Reshaping a nanobody against a DUF1465 protein

The surface this nanobody covered was largely helical, with greasy side chains lying among acidic and basic ones. It belonged to a DUF1465 family protein from the Rhizobium/Agrobacterium group. All structures here were models, and every effect on binding was predicted from them rather than measured.

Target: MSAETVLQFHGNDLALRHLRSHAFSVLYRGVMTLVEDLAHFLDVDGRAQSKTLSPSAARDYAALSRQLTAGALRIASAVLTLRSMRDGETTFTSGMADIRRQHMTESPDGFSGSLDGLPSGILDLAVRCDALRLEVVRLVDAAGNDGRSGANPVHVALVRIGSAFGAA

Starting nanobody: DVQLQASGGGSVQAGGSLRLSCVASQNISFFSAMGWYRQVPGSQRERVALIGGRLIVYAGSVEGRFTISRDNAKNSIYLQMNNLKPEDSAVYYCRAIGADSYWGQGTQVTVSS

Co-folded model of the target and the binder:
């Protein structure tokens, strides 16, 4: 994207710069790898490990697997939307609205089961998903705050994004 | 490539403590999870502790005795190992997980009875 094009999109210049950065590329690839690893685990290792669970643990495993899959696919949808915004396939306004309207960054809730006795592989994937969701939420929240500051809303968003990636 | 340098292993009597450190060559905020694994000869590596954003998981055999922590300013993770038992003797490996998975060189922990 040329410098003249960047000036035409002044309100989103800093957010678009971040979406073109190495940090976003790393986040994007990390989310896609999580989805691949989750799918592989559920198809192979998880099936084998679930056969040795007590009936209550097997029920909890199935519930966690469904919630984790839904959560991973939501954050995958969010980073795909962010990539489309970076590439000009979706406007910044439309993409942000889609992320919010479809709840792509919401924490899964309603898991009432126990994690005790569950296969270590699904727990490890849950740890990875939790961290990736937090980073995606931070990015989306920072971009959404661009319009709140009258003085320099895009600068404020990028400072927050930079701090989140540097602090974590 | 990402390089991970683990240190802090050694020999200690049962009941003792050790603290392992792992320093990454890149900002550790780029990894969705980091952790410690251990291996005795003839066995697979097993997860001891894994830390992501807010969620931490431990192996059952170390829960309550080991504590993992993450210091982004030092590009480091740590494993505080208290009340060590002979069963904890192993080579301990640091791991970082992002789009790719990276392993450090192991550090030997030996606990004598």
């Amino acid at each position: 994207m040329s410098a003249e094009t960047v000036l035409q999109f002044h309100g989103n210049d800093l957010a678009l710069r971040h979406l073109r950065s190495h940090a976003f590329s790393v986040l994007y690839r990390g989310v896609m790898t999580l989805v691949e690893d989750l799918a592989h685990f559920l198809d192979v290792d998880g099936r084998a490990q679930s056969k040795t669970l007590s009936p209550s643990a097997a029920r909890d495993y199935a519930a966690l697997s469904r919630q984790l899959t839904a959560g991973a696919l939501r954050i995958a949808s969010a980073v795909l939307t962010l990539r489309s915004m970076r590439d000009g396939e979706t406007t910044f306004t439309s993409g942000m609205a889609d992320i919010r309207r479809q709840h792509m960054t919401e924490s899964p809730d309603g898991f009432s089961g126990s994690l005790d006795g569950l296969p270590s592989g699904i727990l490890d994937l849950a740890v990875r998903c939790d961290a990736l969701r937090l980073e995606v939420v931070r990015l989306v929240d920072a971009a959404g705050n661009d319009g709140r500051s009258g003085a320099n809303p895009v600068h404020v968003a990028l400072v927050r994004i930079g701090s989140a990636f540097g602090a974590a | 490539d990402v390089q991970l340098q683990a240190s802090g292993g050694g020999s200690v009597q049962a009941g003792g403590s050790l603290r392992l450190s792992c320093v990454a060559s890149q900002n550790i905020s780029f990894f969705s999870a980091m952790g410690w694994y251990r291996q005795v000869p003839g066995s697979q590596r097993e997860r001891v502790a894994l830390i992501g954003g807010r969620l931490i998981v431990y192996a059952g055999s170390v829960e309550g005795r080991f504590t993992i922590s993450r210091d982004n300013a030092k590009n480091s993770i740590y494993l505080q190992m208290n009340n060590l038992k002979p069963e904890d003797s192993a080579v301990y490996y640091c791991r970082a997980i992002g789009a790719d998975s990276y392993w450090g060189q192991g550090t030997q922990v030996t606990v004598s009875s």

With each chain numbered sequentially, the binder's CDR2 lay along target A126, V127 and D130, and its framework residue R47 formed a salt bridge with target D124. CDR1 reached target H22, A23, V26 and L132, while CDR3 met target R29, T33 and R128. Each mutant was built from and compared with the template, the best design so far. Changes always refer to the binder.

The first mutant combined S29->A in CDR1 with R54->K and V57->S in CDR2. S29 had no stable partner, the backbone of R54 hydrogen-bonded to target D130, and V57 rested on target V127. Predicted affinity was far lower. No reliable binding pose emerged, and although losing a hydrophobic contact at 57 was a plausible cause, the changes could not be separated.

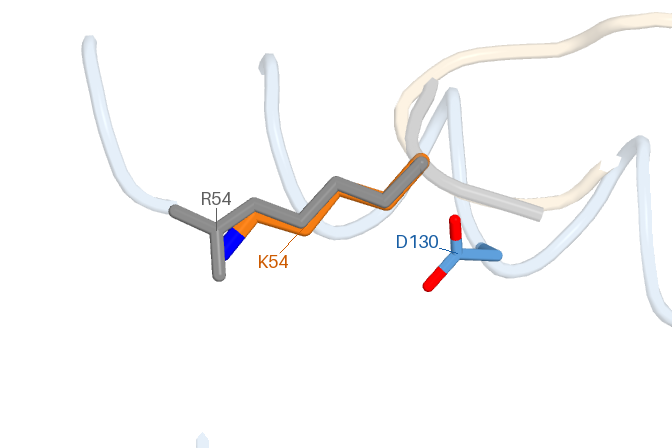
R54->K near target D130, overlaid on the template's pose, with the old side chain gray, the new one orange and target residues blue. Dashes in these pictures mark polar contacts in a single prediction; the description keeps to bonds found in a majority of the models.

Next came I28->F, L50->D and I97->M, one in each CDR. I28 made no lasting contact, L50 lay against target D124 and V127, and I97 against target R128. Predicted affinity was about the same, and the template stayed. D50 kept V127 but sat near the like charge of D124, and M97 only grazed the target. The binder shifted, losing some contacts but pairing its R95 with D124, which may have offset the repulsion.

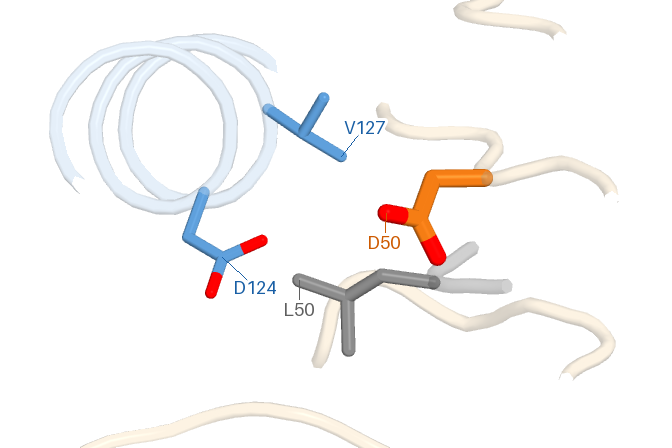
L50->D with target D124 and V127.

F30->S, R54->E and V57->S were then tried together. F30 had covered target H22, A23 and V26, while R54 held target D130 and V57 touched target V127. The mutant was predicted to bind much more weakly. It had no dependable pose, perhaps because two hydrophobic side chains were removed as an acid arrived near D130.

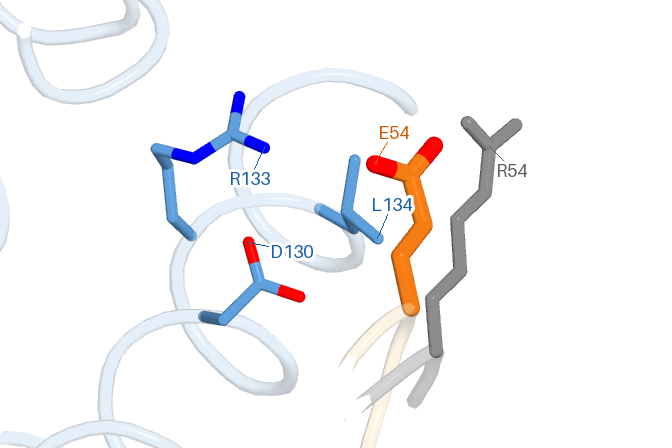
R54->E with target D130, R133 and L134.

Another mutant carried I51->L, R54->H and G98->T. I51 brushed target V127, R54 made its backbone bond to target D130, and G98 in CDR3 skimmed target G30, T33 and R128. The predicted effect was negative. H54 kept the bond and added target L134, L51 still brushed V127, and T98 grazed only G30. These small differences did not clearly explain the loss.

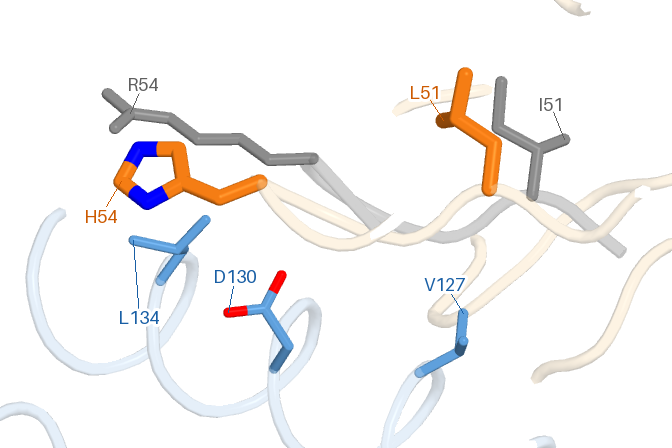
R54->H and I51->L with target V127, D130 and L134.

L50->P, G52->A and I97->Y followed. L50 had leaned on target D124 and V127, G52 lightly touched target V127 and A131, and I97 met target R128. The combination was computed to be highly unfavorable. The model could not place the binder with confidence. Proline may have distorted the strand leading into CDR2, or the added bulk at 52 or 97 may not have fitted.

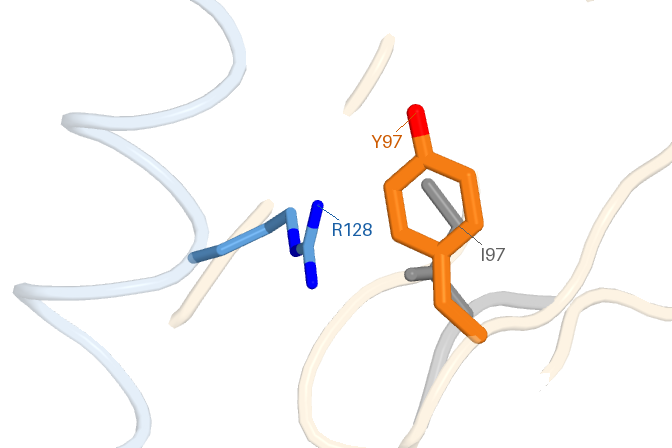
I97->Y near target R128, overlaid on the template's pose.

S29->M was tested alone, at a CDR1 position with no steady hold on the target. It was predicted to weaken binding. M29 found no regular partner either, so the contacts offered no explanation.

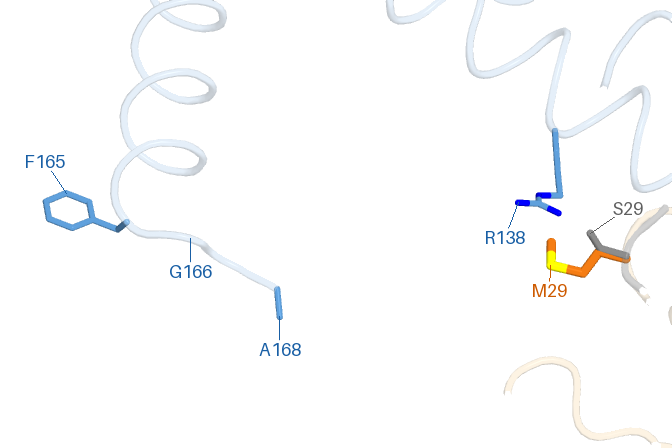
S29->M with target R138, F165, G166 and A168.

The next mutant joined S32->R in CDR1 to L50->Y and G52->S. S32 had sat against target L132, L50 against target D124 and V127, and G52 just within reach of target V127 and A131. Predicted affinity was much lower. No convincing pose was found. Every replacement was larger than the original, so crowding was a reasonable guess.

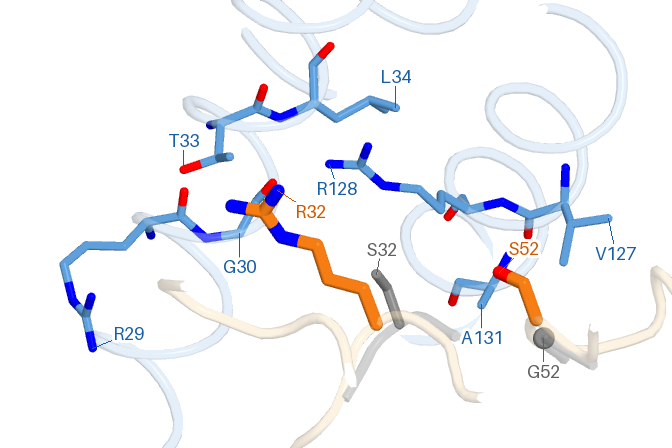
S32->R and G52->S near target T33, V127, R128 and A131, overlaid on the template's pose.

S29->F, R54->S and V57->I came as a set. S29 had no regular partner, R54 bonded to target D130 through its backbone, and V57 lay on target V127. This mutant was predicted to bind more tightly and became the template. S54 kept the backbone bond, I57 reached target L115 and L123, and F29 made no steady contact.

The binder also shifted. Its F31 settled on target V26 and E135 and its A33 on V127, while it lost the R47 salt bridge and the contacts with target A23 and L132. Better hydrophobic packing may have driven the gain, but no single change could be credited.

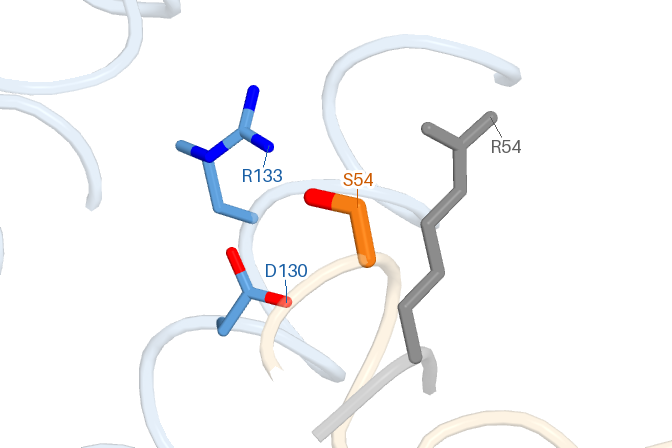
R54->S with target D130 and R133.

On the new template, G52->W replaced a glycine that only skimmed target V127, D130 and A131. The predicted effect was strongly negative. W52 touched target P108, L115, A126 and V127 and hydrogen-bonded to D130, but the binder moved, pulling its F31 off V26 and E135 and its L50 off V127. The large ring apparently made its own contacts at the expense of the wider fit.

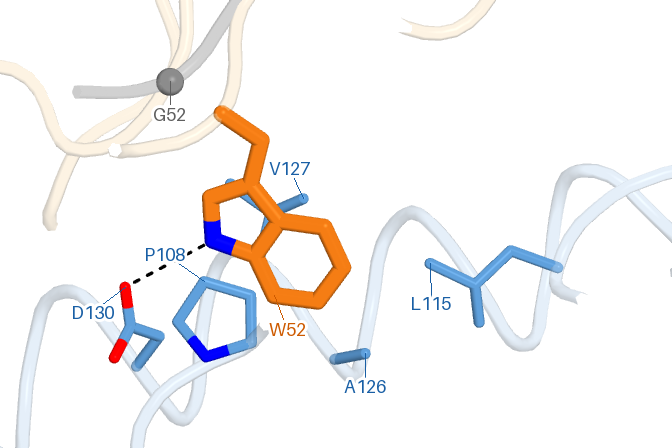
G52->W with target P108, L115, A126, V127 and D130, the old binder overlaid on the new pose.

F29->L, L50->D and I57->P were combined next. F29 had no stable contact, L50 lay on target L123 and V127, and I57 on target L115 and L123. Together they were predicted to weaken binding sharply. D50 and P57 touched only V127, and binder G98 lost a backbone bond to target R128. L29 gained one to target R138 and binder R47 regained its salt bridge, but these probably could not repay the lost packing. L50->D had appeared in a neutral mutant earlier, so its cost might depend on context.

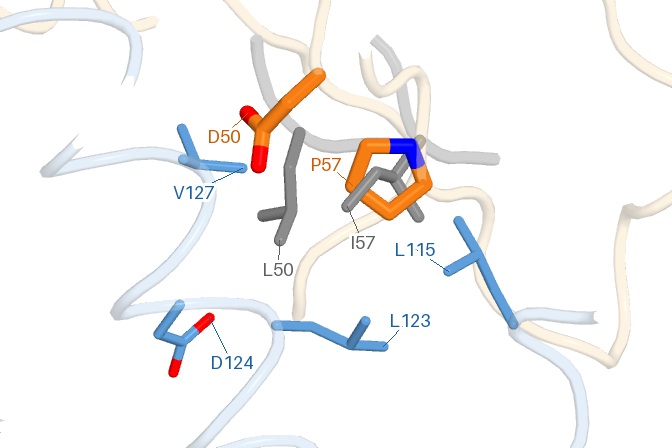
I57->P and L50->D with target L115, L123, D124 and V127.

Then came F29->W, I51->Y and L55->K. F29 lacked a steady partner and I51 grazed target V127, while L55 in CDR2 covered target A126, V127 and D130 and bonded to D130 through its backbone. Predicted affinity was far lower. The binder had no trustworthy pose. Lysine might have suited the acid but not the nonpolar surface beside it, and either new aromatic could also have interfered.

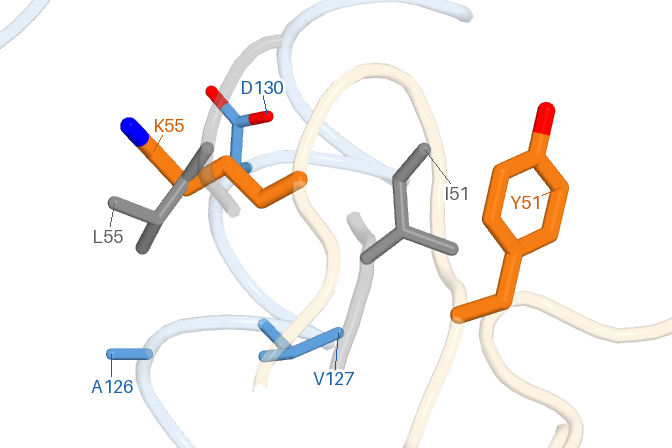
L55->K and I51->Y with target A126, V127 and D130.

A33->V, I56->T and A99->G touched all three CDRs. Binder A33 rested on target V127, I56 had no lasting contact, and A99 lightly met target T33, D37 and R128. The set was computed to be very unfavorable. No reliable pose remained. Valine may have been too bulky against V127, though that change was not isolated.

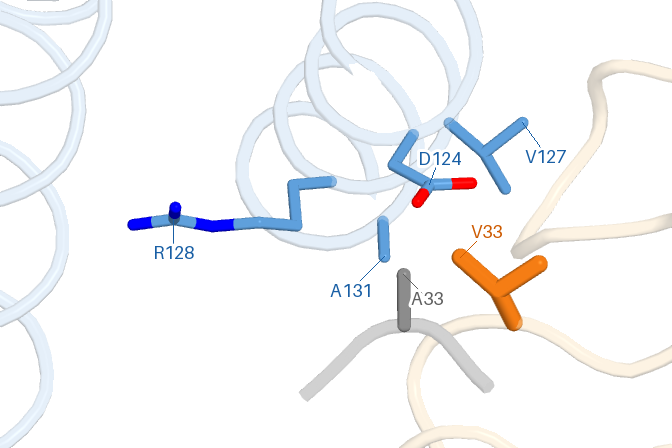
A33->V with target D124, V127, R128 and A131.

I51->P, G53->S and R95->Y made up another mutant. I51 brushed target V127, the backbone of G53 bonded to target D130, and R95 in CDR3 formed a salt bridge with target D124. It was predicted to bind far more weakly. Its position on the target was unresolved. Tyrosine could not replace the charge pair, and the other changes may have bent CDR2.

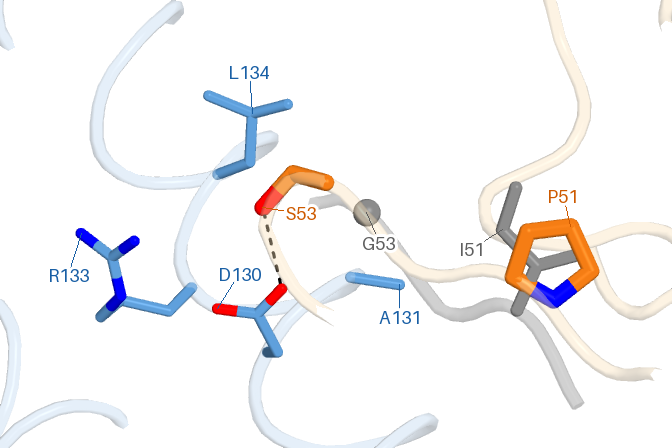
G53->S and I51->P with target D130, A131, R133 and L134.

G53->M alone altered the glycine whose backbone bonded to target D130. The predicted effect was large and negative. Again the model found no firm pose. Together with the serine mutant, this suggested that the turn needed glycine, either for its unusual backbone angles or for lack of room.

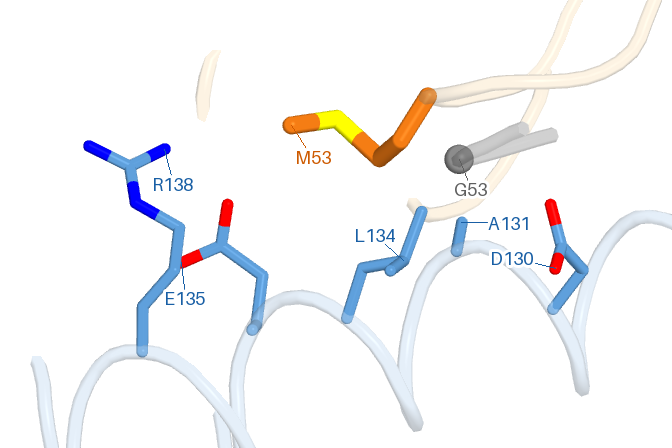
G53->M with target D130, A131, L134, E135 and R138.

F30->T changed a CDR1 residue that in this template lay against target F165. It was predicted to strengthen binding, and the mutant became the template. T30 still touched F165, so an aromatic ring was not required there. A smaller side chain may have fitted more easily, although the contacts did not show why.

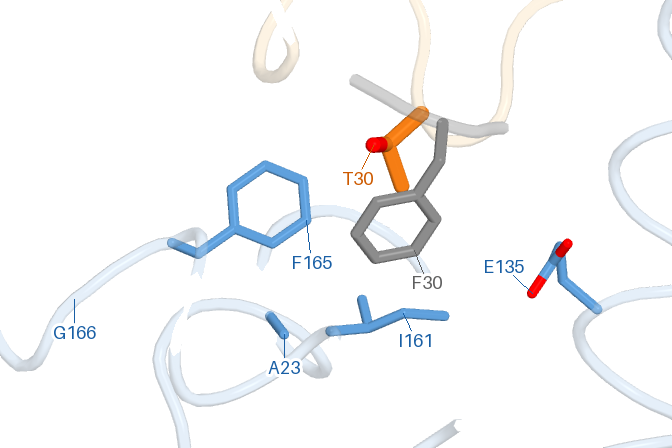
F30->T with target A23, E135, I161, F165 and G166.

L50->I, S54->G and Y58->K all fell in CDR2. L50 sat on target L123 and V127, S54 hydrogen-bonded to target R133 as well as D130, and Y58 grazed target D116. Predicted affinity was essentially unchanged, so the template was kept. I50 preserved the packing and G54 the backbone bond to D130, while the links to R133 and D116 disappeared. Those two were probably minor.

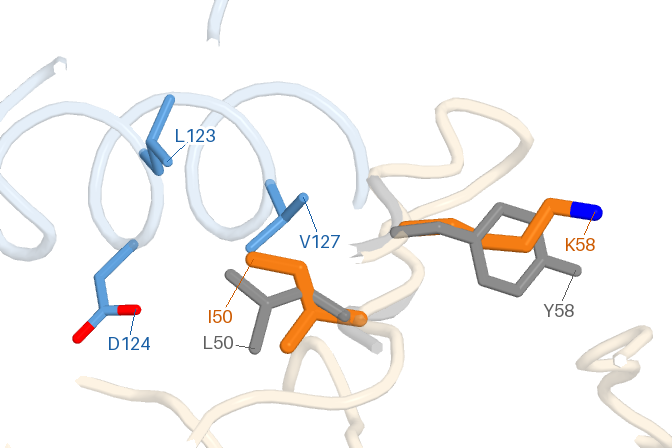
L50->I and Y58->K with target L123, D124 and V127.

S54->N on its own replaced the serine that bonded to target D130 and R133. The predicted effect was neutral, and the change was not kept. N54 held D130 through its backbone but let go of R133, again suggesting that the second bond was dispensable.

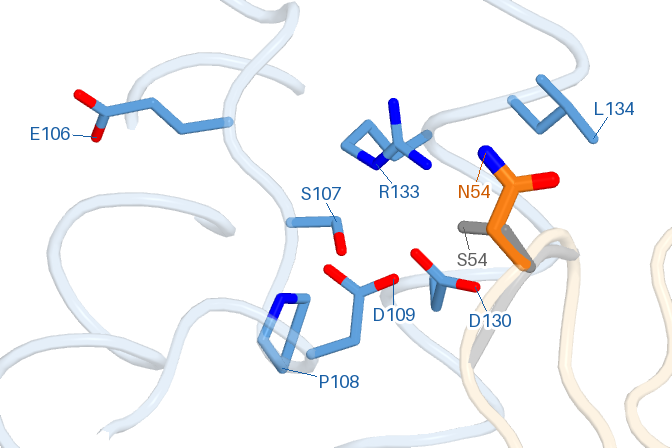
S54->N with target S107, D130, R133 and L134.

I51->L was also tried singly, at a residue that only just reached target V127. Predicted affinity was lower. L51 touched V127 just as lightly, leaving the loss unexplained by contacts. Isoleucine's branching may have supported the CDR2 strand better, which would fit the losses in every mutant that replaced it.

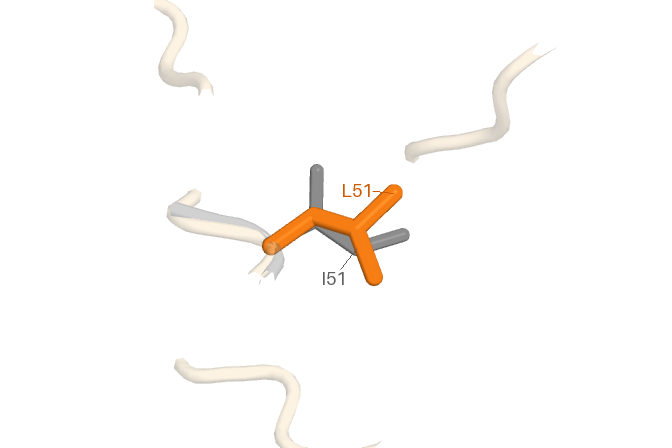
I51->L, with no target residue close enough to be drawn.

The best design overall carried S29->F, F30->T, R54->S and V57->I. Its modelled interface was confident, and its predicted affinity was far higher than that of the starting nanobody.

Best design: DVQLQASGGGSVQAGGSLRLSCVASQNIFTFSAMGWYRQVPGSQRERVALIGGSLIIYAGSVEGRFTISRDNAKNSIYLQMNNLKPEDSAVYYCRAIGADSYWGQGTQVTVSS

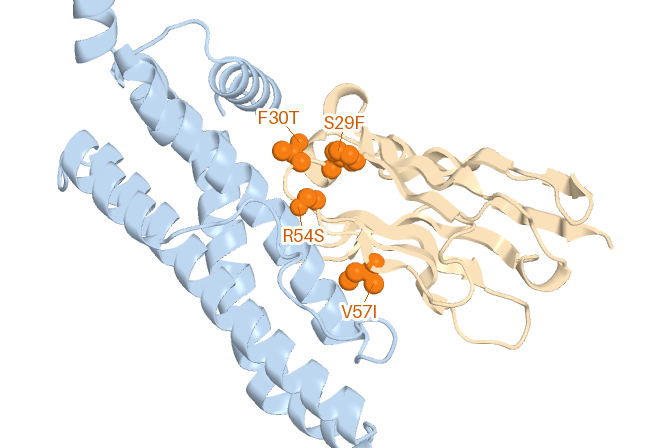
The final complex, with the target pale blue, the binder pale orange and side chains that differ from the start as orange spheres.

The predictions favored a binder that covered the target's L115, L123, A126 and V127 with aliphatic side chains: leucine or isoleucine at 50, leucine at 55, isoleucine at 57 and a small alanine at 33. Target D130 was held by backbone bonds from binder positions 53 to 55, with glycine preferred at 53 and serine, asparagine or glycine tolerated at 54. In CDR1, threonine at 30 suited target F165, beside an F31 that spanned target V26, L27, E135 and F165. In CDR3, R95 paired with target D124, while I97 and the G98 backbone met target R128.

The clearest things to avoid, according to the predictions, were bulky side chains at binder G52 and G53 and replacement of I51. Mutants with proline in CDR2, serine at 57 or lysine at 55 also fared badly, though always alongside other changes. On this surface, the models favored a close overall fit over extra contacts from one large residue.